Interviewer: What surface does this antibody Fv cover on the Cro transcriptional regulator?

The target is: MSSFKTIISHCGVIHIAKAAKISPRAVYKWLARDCLPRTEFTGETNYSEIISDLSGGTYSPDEVRAAGRYQPNQAA

The starting binder is: VH: EVQLLQSGAELVRPGALVKLSCKASGFTITSINVHWVKQRPEQGLEWFGWINPKYDYIIYDPKFQGKASITADTSSNTAYLQLSSLTSEDTAVYYCAGAKLRHRELPYWGQGTSVTVSS VL: DVLMTQTPLSLPVSLGDQASISCRSSQSLVASNGNNNLEWYLQKPGQSPKLLIYKASNRASGVPDRFSGSGSGTDFTLKISRVEAEDLGVYYCFQGLHYPYTFGGGTKLEIK

Designer: It covers neighbouring helices and the loop around target Thr58, a patch that includes acidic Asp53 and hydrophobic Leu54. Numbering is sequential along each chain, and binder residues are marked VH or VL. Every structure and outcome here is a model's prediction, plausible but untested by experiment.

Interviewer: What happens with VL Asn33Asp and VL Leu97Phe?

Designer: This mutant ranks far worse, and the model cannot place it reliably. VL Asn33, in CDR-L1, hydrogen-bonds to target Glu63 and the Thr58 backbone, so aspartate may bring charge repulsion. Phenylalanine also adds bulk where VL Leu97 only grazes the target. Either could be responsible.

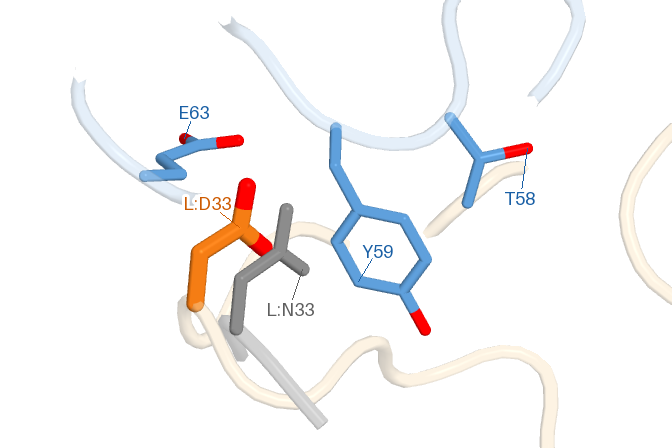
VL Asn33Asp laid onto the earlier pose near target Thr58, Tyr59 and Glu63, with the old side chain gray, the new one orange and target residues blue. Throughout, dashed lines are the polar contacts of just the one model drawn; the description keeps to bonds found in a majority of the models.

Interviewer: And VH Asn52Arg with VH Leu101Tyr?

Designer: It is much less likely to bind, by the model, with no dependable pose. Both original residues just brush target Asp53. The larger replacements may crowd that area, and the starting design remains the incumbent.

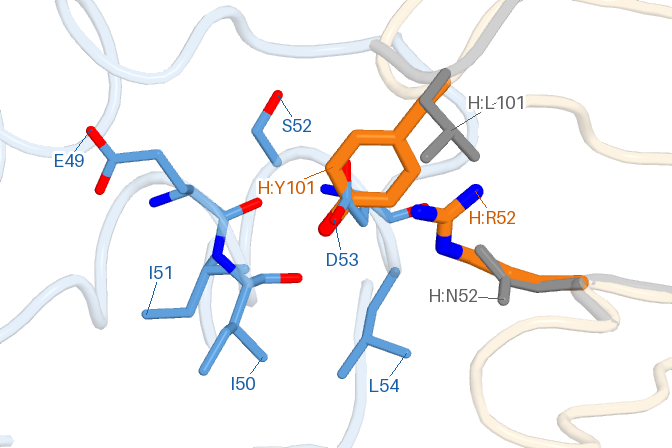
VH Leu101Tyr and VH Asn52Arg laid onto the earlier pose beside target Glu49 through Leu54.

Interviewer: What about VH Arg102Gln and VH Arg104His, in CDR-H3?

Designer: That ranks better and becomes the incumbent. VH 102 exchanges its salt bridge to target Asp53 for a backbone hydrogen bond, while VH 104 touches the target loop only lightly before and after. VH Asn52 gains a hydrogen bond to Asp53 as VH Tyr55 loses one. These trades don't clearly explain the gain.

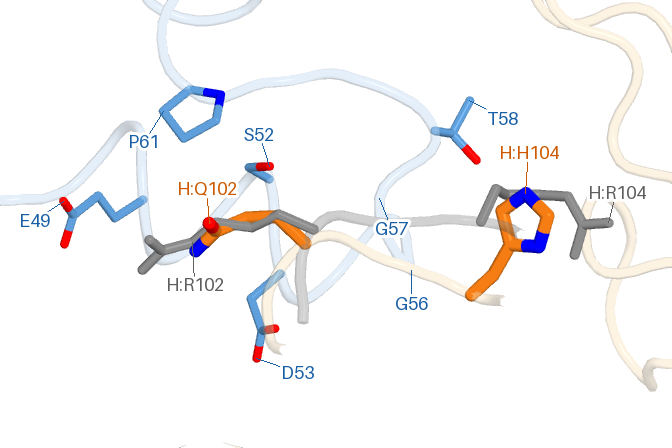
VH Arg102Gln and VH Arg104His with target Glu49, Ser52, Asp53, Gly56 to Thr58 and Pro61.

Interviewer: How does VH Asn52Lys with VH Leu101Tyr fare?

Designer: Far worse than the incumbent, with no trustworthy placement. Lysine could in principle pair with target Asp53, but it replaces an asparagine already bonded there. This is again a long cation at VH 52 combined with tyrosine at VH 101, so their effects remain inseparable.

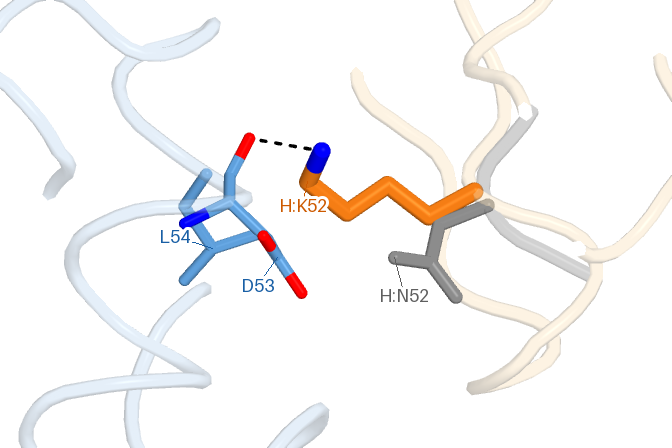
VH Asn52Lys near target Asp53 and Leu54.

Interviewer: Suppose VH Gln102Arg comes with VL Tyr101Ala?

Designer: The mutant ranks far worse, and its pose is uncertain. Arginine is accommodated at VH 102 in the starting design, which casts suspicion on the alanine. VL Tyr101 has no consistent target contact, but its ring may support the binding loops.

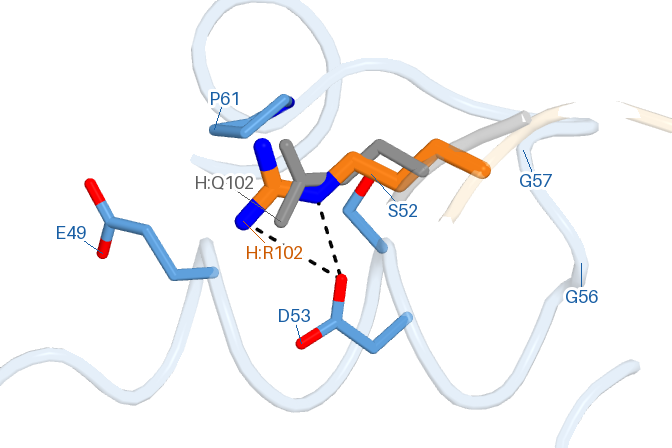
VH Gln102Arg with target Glu49, Ser52, Asp53, Gly56, Gly57 and Pro61.

Interviewer: What do VH Asn52Ile and VH Tyr57Ser do in CDR-H2?

Designer: They make the design much more likely to bind, by the model, and both carry forward. VH 52 swaps its hydrogen bond to target Asp53 for nonpolar contact with Leu54. Serine hydrogen-bonds to target His15, where the tyrosine only skimmed Leu54.

The pose shifts too: VH Lys54 gains a salt bridge to Asp53 and VH Tyr55 bonds to it again, though VH Gln102 and VL Ser32 each lose a hydrogen bond. Greasy contact plus a smaller neighbour may seat the loop better, but neither edit earns the credit alone.

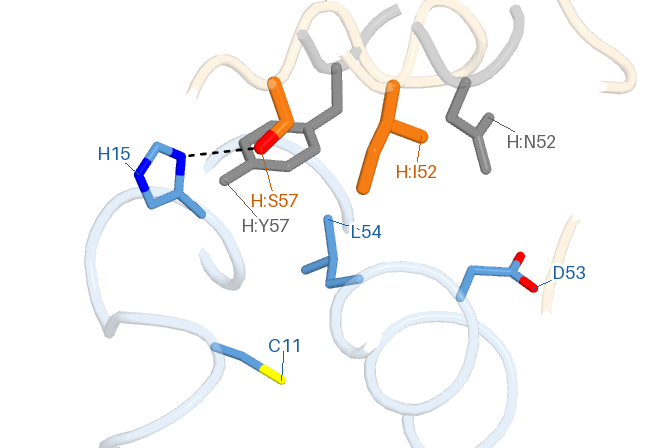
VH Tyr57Ser and VH Asn52Ile with target Cys11, His15, Asp53 and Leu54.

Interviewer: And VH Asp56Thr with VH Ile59Leu?

Designer: That ranks worse. VH Asp56 holds target Lys18 through a salt bridge and a backbone hydrogen bond, whereas neutral threonine hardly reaches it. Either residue at VH 59 rests against target His15, so the lost charge pair is the likelier cause.

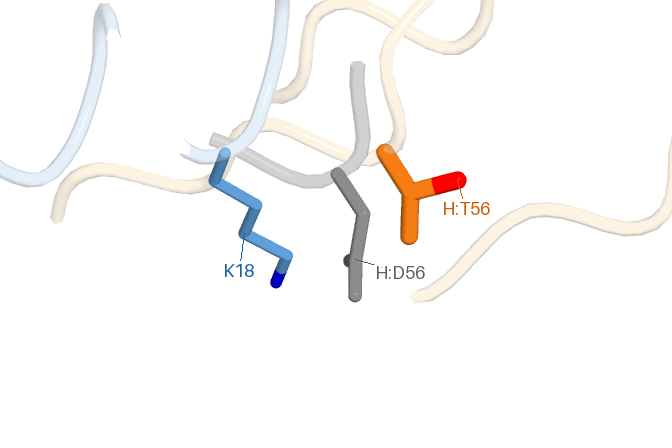
VH Asp56Thr beside target Lys18.

Interviewer: What if VH Gln102Arg is paired with VL Tyr99Arg?

Designer: This mutant ranks better and takes over as incumbent. VH Gln102 hydrogen-bonds to target Ser52 and Asp53. Arginine still lies against both, but forms a salt bridge with Asp53 and reaches the Glu49 backbone, which suits this acidic helix. In CDR-L3, VL 99 trades contact with target His10 for a hydrogen bond to the Leu54 backbone. Either arginine, or both, may supply the gain.

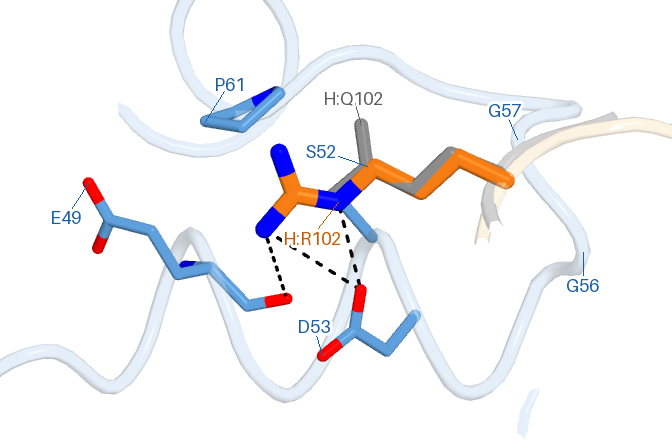
VH Gln102Arg with target Glu49, Ser52, Asp53, Gly56, Gly57 and Pro61.

Interviewer: How about VH Tyr55Arg and VL Arg99Val?

Designer: The pair is less likely to bind, by the model. VH Tyr55 lies across target Ala19, Ile50, Asp53 and Leu54, hydrogen-bonding to Asp53. Arginine makes a salt bridge there but loses Ala19, and valine cannot keep the VL 99 bond to Leu54. VH Asp56 also loosens on target Lys18. A further salt bridge, from VH Arg102 to target Glu49, apparently doesn't compensate.

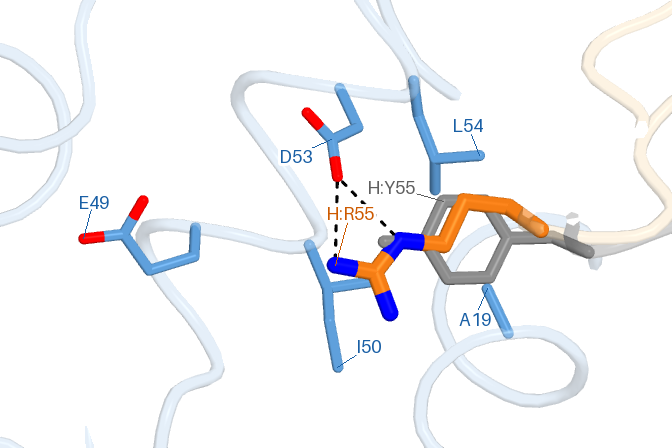
VH Tyr55Arg with target Ala19, Glu49, Ile50, Asp53 and Leu54.

Interviewer: And VH Ile58Ala with VL Arg99Leu?

Designer: It ranks worse. VH 58 is marginal to target His15 either way, but neighbouring VH Ser57 loses its bond to that histidine. Leucine, like valine, has no side-chain donor for the target Leu54 backbone and merely brushes His10. Both losses could contribute.

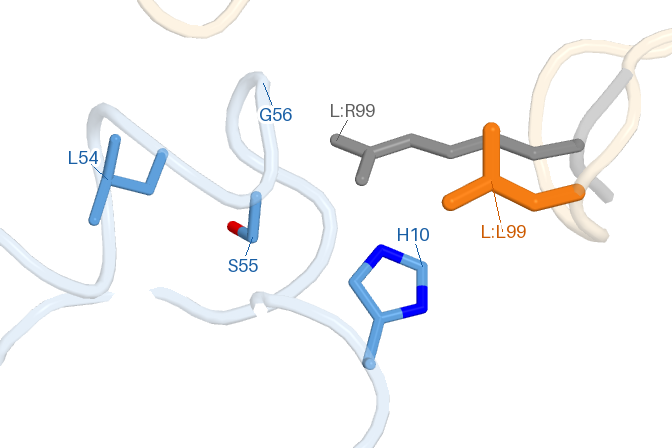
VL Arg99Leu with target His10, Leu54, Ser55 and Gly56.

Interviewer: What comes of VH Ser57Lys and VH Ile58Thr?

Designer: A far worse ranking. Lysine gives up serine's bond to target His15 and reaches the Cys11 and Leu54 backbones, while threonine loses isoleucine's faint contact with His15. VL Arg99 gains a bond to target His10, but VH Asp56 loosens on Lys18 and VH Arg102 loses its bond to Glu49. The long lysine may be pushing the interface out of register.

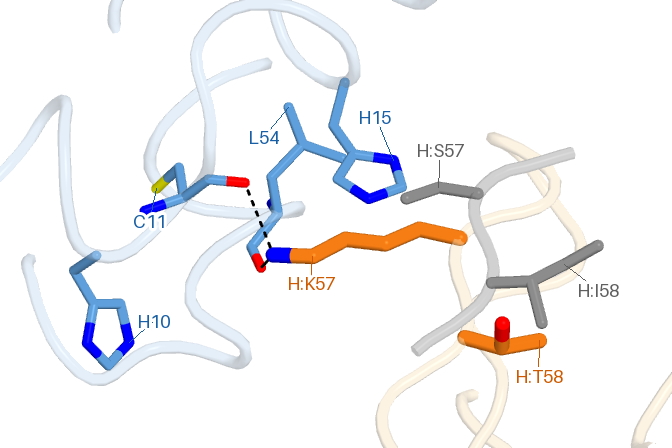
VH Ser57Lys and VH Ile58Thr with target His10, Cys11, His15 and Leu54.

Interviewer: What about VH His104Gln with VL Asn33Tyr?

Designer: It ranks about level, so the incumbent stays. VH His104 now hydrogen-bonds to target Thr58 and the Gly56 backbone, and glutamine keeps only the Thr58 bond. Tyrosine leans on target Glu63, which VL Asn33 scarcely reaches in this pose. The changes may offset each other, or both may matter little.

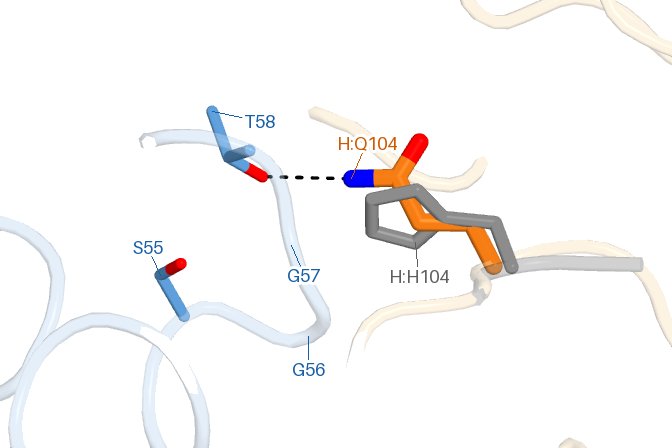
VH His104Gln beside target Ser55 through Thr58.

Interviewer: And VH Ile58Gly with VL Leu97Tyr?

Designer: By the model, this mutant is less likely to bind. Tyrosine makes fuller contact with target Thr58 than leucine does, but VH His104 loses its bond to Gly56. Glycine retains the faint contact with target His15, yet may leave CDR-H2 too flexible.

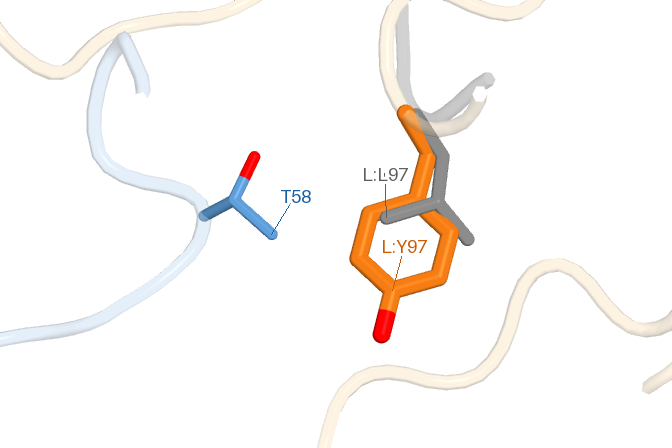
VL Leu97Tyr beside target Thr58.

Interviewer: How do VH Leu101Lys and VH Arg102Leu compare?

Designer: They rank worse. Lysine finds no lasting partner where VH Leu101 grazes target Asp53. Leucine at VH 102 still touches Asp53 and makes a backbone hydrogen bond with target Gly57, but forfeits the salt bridge and the contacts with Glu49, Ser52 and Pro61. New bonds to the target loop, from VH His104 and VL Asn33, seem insufficient to replace them.

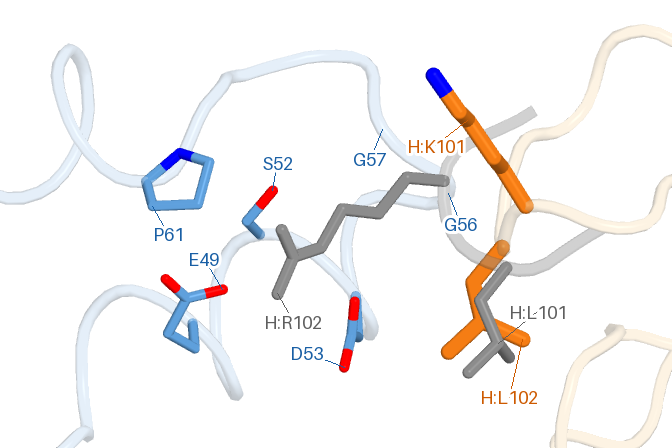
VH Arg102Leu and VH Leu101Lys with target Glu49, Ser52, Asp53, Gly56, Gly57 and Pro61.

Interviewer: And VH Tyr55Arg with VH His104Arg?

Designer: That ranks far worse, and the model settles on no convincing pose. It removes both the ring spanning target Ala19, Ile50 and Leu54 and the histidine bonded to Gly56 and Thr58. Flexible arginines may fit these sites poorly, though neither edit is isolated.

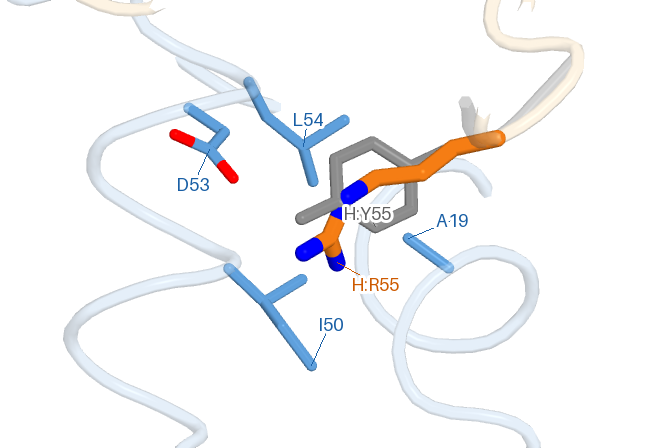
VH Tyr55Arg laid onto the earlier pose with target Ala19, Ile50, Asp53 and Leu54.

Interviewer: Which design comes out best overall?

Designer: The incumbent carrying VH Asn52Ile, VH Tyr57Ser, VH Arg104His and VL Tyr99Arg, with VH 102 back at arginine. It ranks far better than the start, and its predicted interface is confident.

Its sequence is: VH: EVQLLQSGAELVRPGALVKLSCKASGFTITSINVHWVKQRPEQGLEWFGWIIPKYDSIIYDPKFQGKASITADTSSNTAYLQLSSLTSEDTAVYYCAGAKLRHHELPYWGQGTSVTVSS VL: DVLMTQTPLSLPVSLGDQASISCRSSQSLVASNGNNNLEWYLQKPGQSPKLLIYKASNRASGVPDRFSGSGSGTDFTLKISRVEAEDLGVYYCFQGLHRPYTFGGGTKLEIK

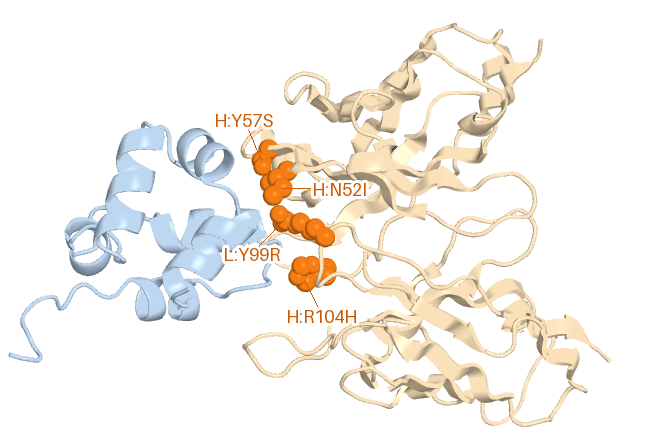
The whole final complex, with the target pale blue, the binder pale orange and side chains that differ from the start as orange spheres.

Interviewer: So what does this target want from a binder?

Designer: The predictions favor surrounding target Asp53 with cations at VH 54 and VH 102 and a tyrosine at VH 55, whose ring also covers the adjacent hydrophobic patch. Target Leu54 suits a nonpolar side chain at VH 52 and a long donor at VL 99 for its backbone. They also favor an acid at VH 56 for target Lys18, a small polar residue at VH 57 for His15, and a hydrogen-bonding histidine or perhaps glutamine at VH 104 for the loop around Thr58.

Since the edits come in pairs, the warnings are tentative. Avoid long cations at VH 52, 55 and 57, aliphatic residues at VH 102 and VL 99, and aspartate facing target Glu63. Be wary of replacing VH Ile58, VH Leu101, VL Leu97 or VL Tyr101: they touch little, yet every mutant altering one ranks worse.